The starting design is a 63-residue minibinder that lays its third strand alongside a strand of its target, a nicotinate-nucleotide adenylyltransferase from Flavobacteriaceae.

Starting design: MEVIEIKDDNGNVVYMYIYYDEDGTLIIVLLPAKDDEDNKAFYKRVLKLLLRFLNLSDDDDDD

Target: MVAFVVQLYAQDPIQLPEITVVAKNYKYLNQTDSKDATLPVKLLQQKVANYDVKSQDFYSENYDYYTVSFYIPEGKVFAEYDSEGNIIRTIERYKDIALPKEITSAILKRFPKWTITKDIYLIRYNEKDGSKMKYKIALENGMERLKVKLDGAGNFL

Co-folded model of the target and the binder:
């Protein structure tokens, strides 16, 4: 499946990009990818998955783990890598991102007269258990204020 | 790349490496003092404190 599959065929068929097969941390990307995620979130996650800890000046074979934090205006990622560059776990936090339709629909159904004013998107991942996602949503209705939490599927917590 | 010495709640020395990559992403790396060969024990002792320092440890922290 991949660009190298293109190189294997006689006429260099275009099956899949090599990146999808050789991405070191594809499990992280598969577990944290949201089809509705905005571009900055997707790009940061790809940067985290492709971060080459072994190429860094601080790299030493004596360290078993590396903790690396990545910051952009939209949010941040804490990532823990082993000495081979495999992601052991991550914690991600993003502010005021576009919400998936499943999330906005669930909120509108339960709180039809309320307006979403702020959102926080949280993702936790580890290599054993996969990922868990949470939304923290600030709502307003006139002078009234409410904060609600939903999981990745849109269930209120 | 900048290197800053910090201390955790127990007084253990942690080195903080700070730099921007080519896309402007700020990157911060935390490692124990250079005389430690096995940083696994370091992370088990101080991980929650490091995450709290980086404002990533609590689902309910204020914004």
């Amino acid at each position: 499946m991949v660009a190298f599959v293109v190189q294997l065929y006689a006429q260099d068929p275009i099956q899949l990009p090599e990146i999808t097969v050789v991405a070191k941390n594809y499990k992280y990307l598969n577990q944290t990818d949201s089809k509705d995620a905005t571009l900055p979130v997707k790009l940061l996650q790809q940067k985290v998955a492709n971060y080459d800890v072994k190429s860094q000046d601080f790299y030493s074979e004596n360290y078993d783990y590396y903790t690396v934090s990545f910051y952009i205006p939209e949010g941040k990622v804490f990532a823990e890598y082993d000495s081979e560059g495999n992601i052991i776990r991550t914690i991600e936090r993003y502010k005021d991102i576009a919400l998936p339709k499943e999330i906005t629909s669930a909120i509108l159904k339960r709180f039809p007269k309320w307006t979403i004013t702020k959102d926080i998107y949280l993702i936790r991942y580890n290599e054993k258990d996969g990922s868990k996602m949470k939304y923290k949503i600030a709502l307003e209705n006139g002078m009234e204020r409410l904060k609600v939490k939903l999981d990745g599927a849109g269930n209120f917590l | 790349m900048e290197v800053i010495e910090i201390k955790d709640d127990n007084g253990n020395v942690v080195y903080m490496y700070i730099y921007y990559d080519e896309d402007g992403t700020l990157i911060i790396v935390l490692l124990p003092a250079k005389d430690d060969e096995d940083n696994k024990a370091f992370y088990k002792r101080v991980l929650k404190l490091l995450l709290r320092f980086l404002n990533l440890s609590d689902d309910d922290d204020d914004d």

All structures and outcomes here are computed rather than measured, and real binding may differ.

Binder L26, I28 and L30 form backbone hydrogen bonds with target Y71, S69 and T67. Nearby binder side chains meet aromatic rings, including target F58, Y63 and F70, while the binder's helix reaches target Y65, F78 and I91. Each design modifies the incumbent, the best design so far.

Design 1, L26->A/L56->R, is a predicted loss. Binder A26 pairs with target T67 and S69 instead of Y71, in a different pose, and binder R56 finds no lasting partner. The altered strand register may explain the loss.

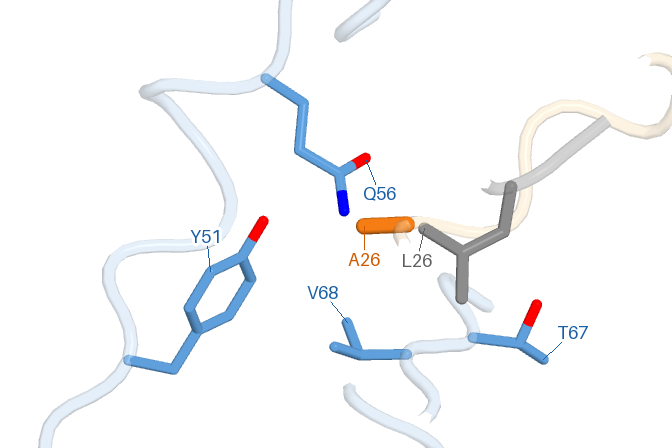
L26->A near target T67 and V68, with the old binder overlaid on the new pose, the old side chain gray, the new orange and target residues blue. Each close-up shows one of several predicted models, with close polar atoms joined by dashes; the text follows the consensus of the predictions, so the two can differ.

Design 2, T25->N/N39->G, is inferior by the score. Binder T25 rests against target K47, F70 and I72, whereas the more polar asparagine keeps only I72. Glycine gives up binder N39's packing against target Y63 and its hydrogen bond to the Y65 backbone. Either change could matter.

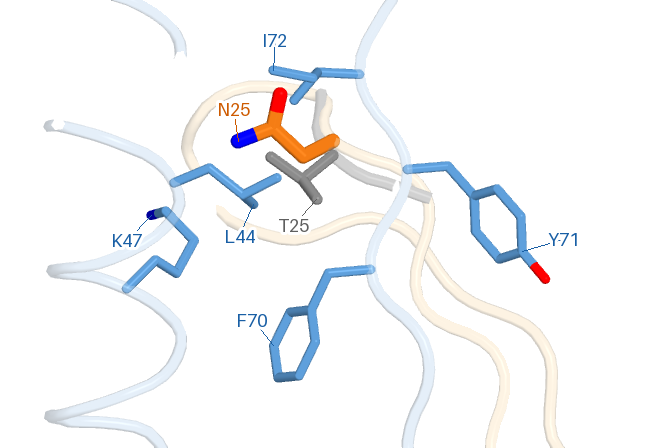
T25->N beside target K47, F70 and I72.

Design 3, N39->Q/K40->I, scores about level with the incumbent. Both helix positions release target Y65, and binder Q39 merely grazes target D64. Their original contacts therefore seem dispensable.

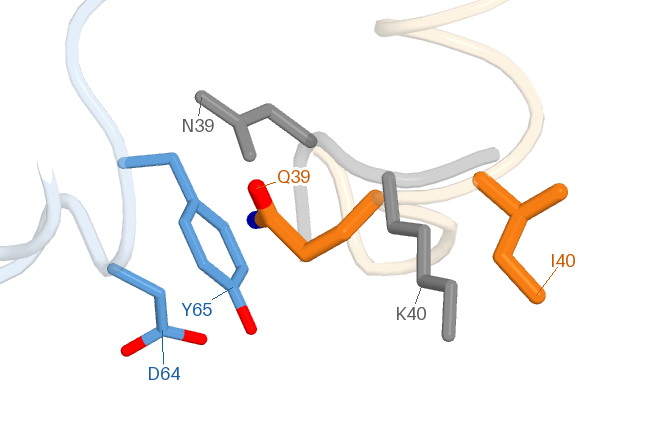
N39->Q/K40->I near target D64 and Y65.

Design 4, T25->N/I28->V, is a poorer predicted binder. Valine preserves the backbone pairing with target S69 and the packing against Y71, while asparagine again loses target K47 and F70. In this background, suspicion falls on T25->N.

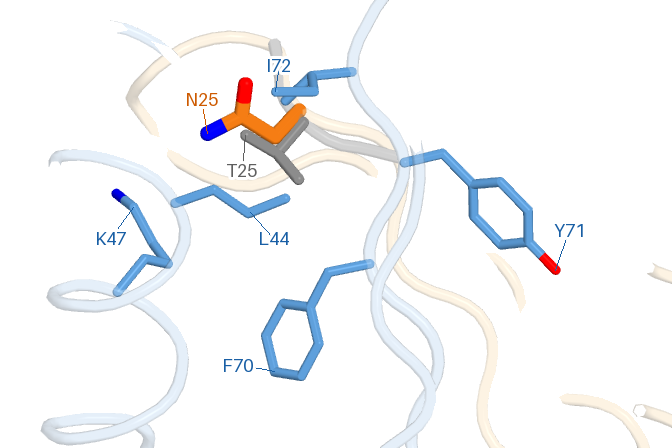
T25->N with target K47, F70, Y71 and I72.

Design 5, K40->R/L47->R, leaves the prediction essentially unchanged. Binder R40 loses target Y65, and binder R47 replaces leucine's packing against target F78 and R89 with a positive charge near R89. The contacts do not explain why this is tolerated.

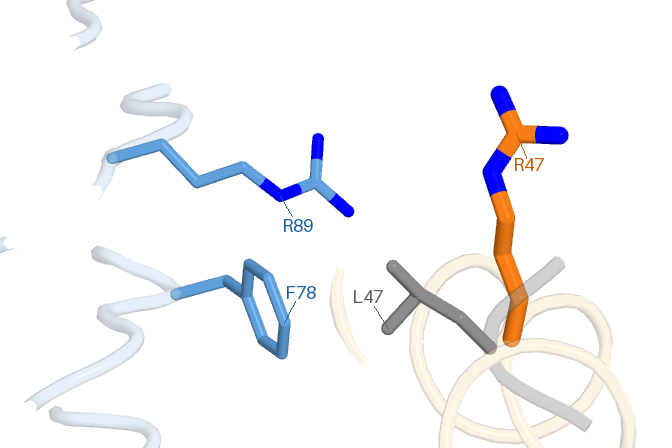
L47->R near target F78 and R89.

Design 6, E37->N/L47->M, is neither a predicted gain nor a loss. Binder position 37 stays off the interface, and methionine, hydrophobic like leucine, maintains the contacts with target F78 and R89.

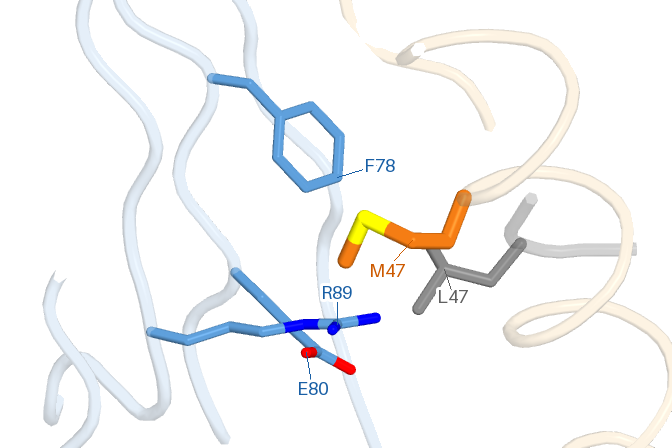
L47->M beside target F78, E80 and R89.

Design 7, L47->V/L56->V, roughly ties with the incumbent. The shorter binder V47 reaches target F78 but not R89, and binder position 56 loses its glancing contact with target I91 and R124. Neither leucine appears essential.

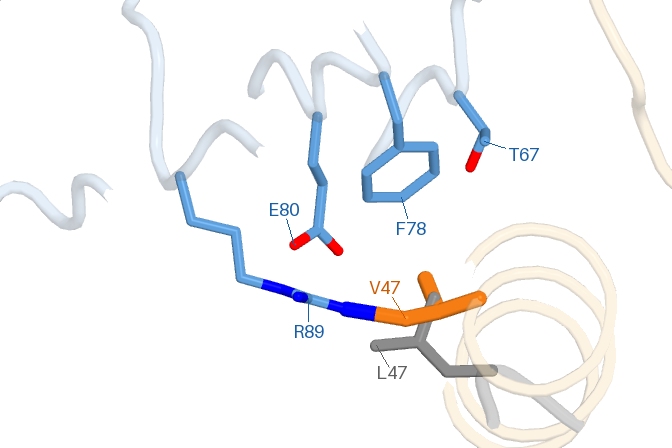
L47->V with target T67, F78 and R89.

Design 8, L31->F/D59->E, brings a predicted loss. Binder L31 sits among target F58, Y63 and Y66, but phenylalanine misses Y66, perhaps because a rigid ring fits this cluster less well. Binder position 59 has no stable contact either way. Elsewhere, binder M1 leaves target F58 and binder L47 leaves target R89.

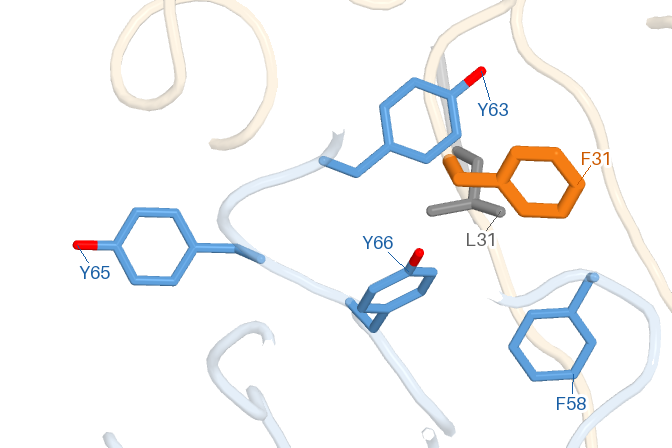
L31->F among target F58, Y63 and Y66.

Design 9, E37->K/L54->W, is superior by the score and replaces the starting design as incumbent. Binder L54 only skims the surface, whereas tryptophan lies against target K76, V77, F78 and I91. Its broad ring plausibly covers this largely nonpolar patch better, although binder K37, still off the interface, is not tested separately. Binder K34 also gains target Y63, and binder D58 forms a salt bridge with target R93.

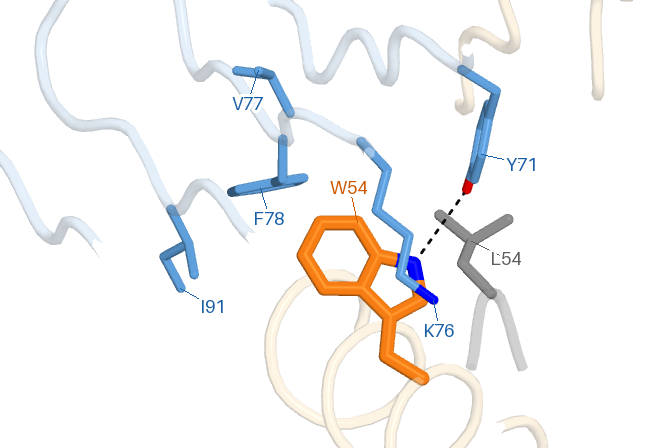
L54->W beside target K76, V77, F78 and I91.

Design 10, I28->V/D58->E, scores about the same as this new incumbent. Valine again retains target S69 and Y71. Glutamate loses the salt bridge to target R93, suggesting that this bridge contributes little.

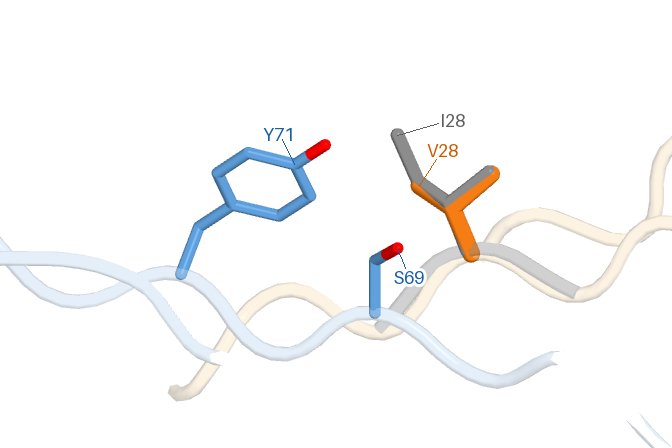
I28->V beside target S69 and Y71.

Design 11, N39->T/D63->E, makes no appreciable predicted difference. Binder position 39 only brushes target D64 before and after, and the binder's terminal residue has no settled contact in either form.

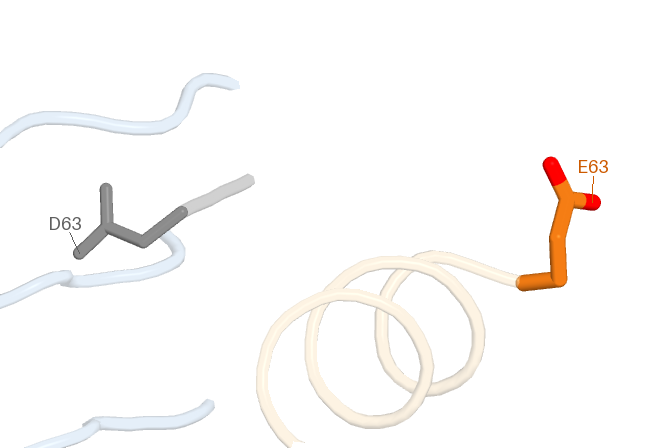
D63->E, with no target residue near enough to draw.

Design 12, M1->F/Y17->W, is a poorer predicted binder. Both original side chains touch target F58. Now binder F1 moves to target D57, and binder W17 touches both. Binder K34 and L51 also lose target Y63 and I91, respectively, so the added bulk may disturb packing elsewhere.

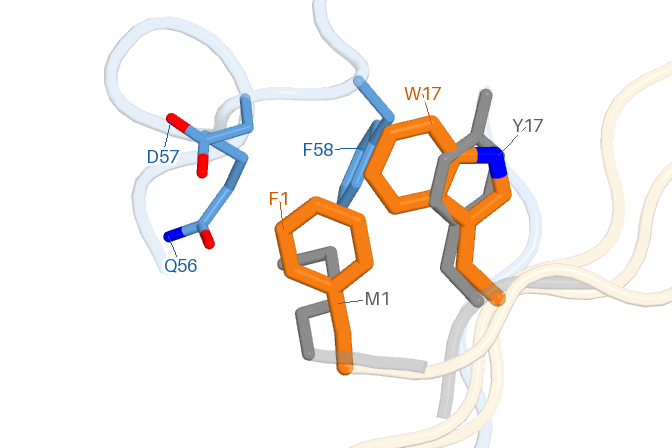
M1->F/Y17->W near target Q56, D57 and F58.

Design 13, P32->F/Y43->I, is on a par with the incumbent by the score. Binder position 32 exchanges target Y63 for backbone pairing with D64 and Y65, and its ring meets Y65 and T67. Isoleucine abandons binder Y43's contacts with the target, so the effects may cancel.

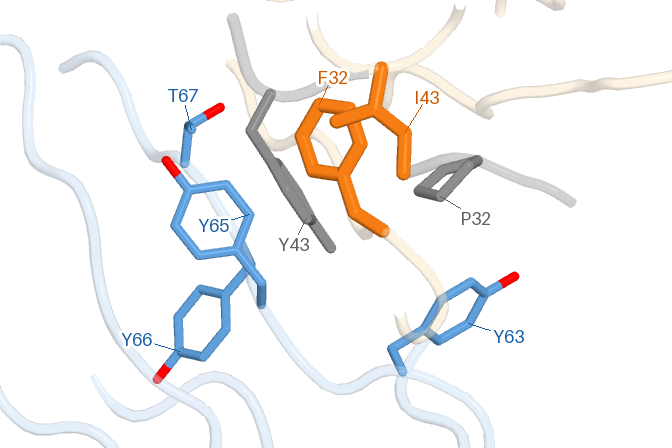
P32->F/Y43->I near target Y63, Y65 and T67.

Design 14, T25->N/P32->D, is a predicted gain, and both substitutions are carried forward. The pose shifts, and binder D32 leaves target Y63 to pair with the backbone of D64 and Y65, despite the like charge of D64. Unlike proline, aspartate has a backbone NH to donate. Binder K34 adds backbone pairing with target N62, and binder K40 a salt bridge to target D64. The longer pairing probably outweighs the looser contact of binder N25 around target K47 and I72.

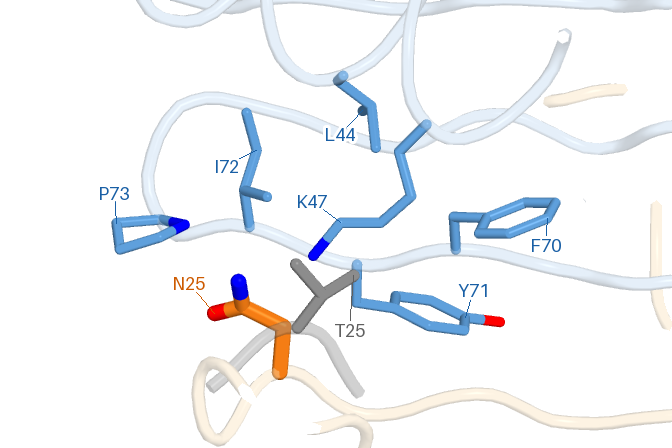
T25->N near target K47, Y71, I72 and P73.

Design 15, L50->Q/D58->E, is far inferior by the score. Binder position 50, previously unengaged, hydrogen-bonds to target S69, while binder position 58 remains free. The pose shifts and binder D32 loses its pairing with target D64 and Y65, a plausible source of the damage.

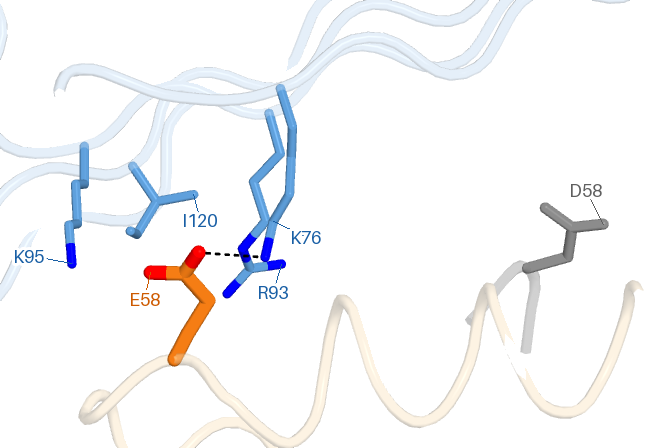
D58->E with target K76, R93, K95 and I120.

Design 16, L31->P/D58->E, gives a large predicted loss. Proline keeps target Y63 and Y66 but loses F58, and its constrained backbone generally suits strands poorly. Binder E58 has no lasting contact. Binder K40's bridge to target D64 and binder W54's hydrogen bond to target K76 also disappear.

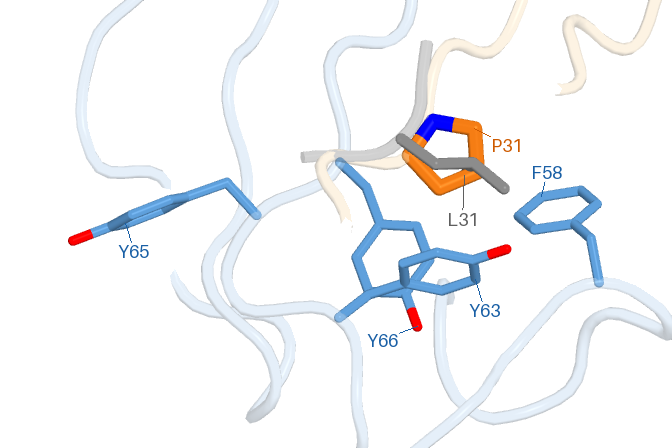
L31->P among target F58, Y63 and Y66.

Design 17, W54->M/D58->E, is a much poorer predicted binder. Methionine retains target Y71 and the hydrogen bond to K76, but no longer packs against K76. Binder E58 now bridges to target R89 and touches I91 and R124. Losing the broad ring may be costly. However, D58->E occurs in all three large losses, so it could share responsibility despite being tolerated in design 10.

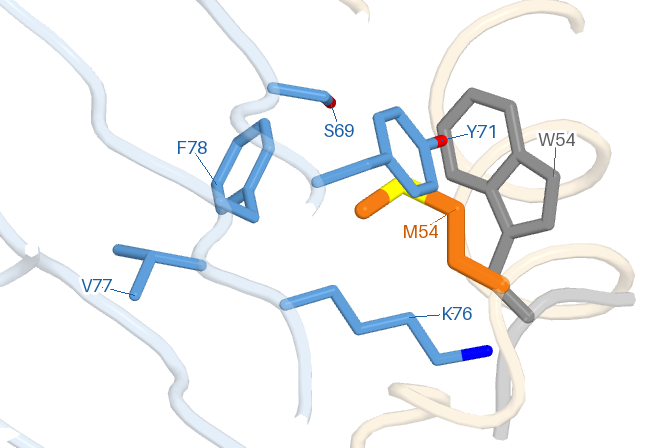
W54->M beside target Y71, K76 and F78.

The best overall is design 14, a far better predicted binder than the start, carrying T25->N/P32->D/E37->K/L54->W.

Final design: MEVIEIKDDNGNVVYMYIYYDEDGNLIIVLLDAKDDKDNKAFYKRVLKLLLRFWNLSDDDDDD

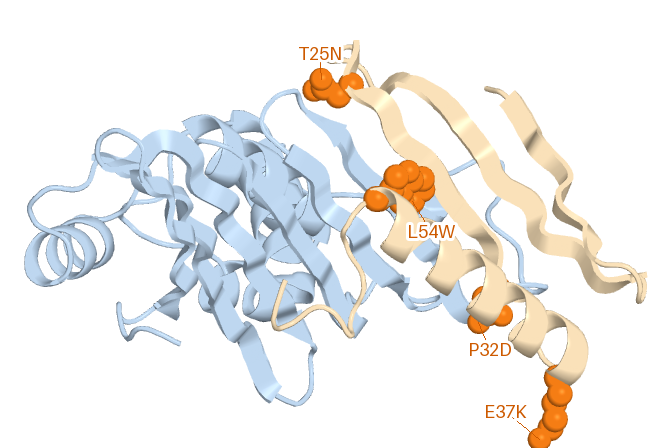
The final complex, with the target pale blue, the binder pale orange and side chains that differ from the start as orange spheres.

Against this target, the predictions favor long backbone pairing, running through binder positions 26, 28, 30, 32 and 34 along the target from Y71 to N62. Position 32 appears to want a backbone donor, although phenylalanine there, paired with Y43->I, brings no net gain. Around the strand they favor leucine at binder 26 and 31 against the target's aromatic rings, and tryptophan at binder 54 near target Y71 and K76. Binder D21 and D23 complement target K47, though neither is varied. Binder positions 39 and 47 tolerate several side chains in the backgrounds tested.

The predictions disfavor designs that change the strand register, place phenylalanine or proline at binder 31, enlarge binder 1 and 17 together, or combine D58->E with glutamine at 50 or methionine at 54. T25->N looks more like a passenger than a model to copy. Because every design changes two residues, these individual preferences remain inferences.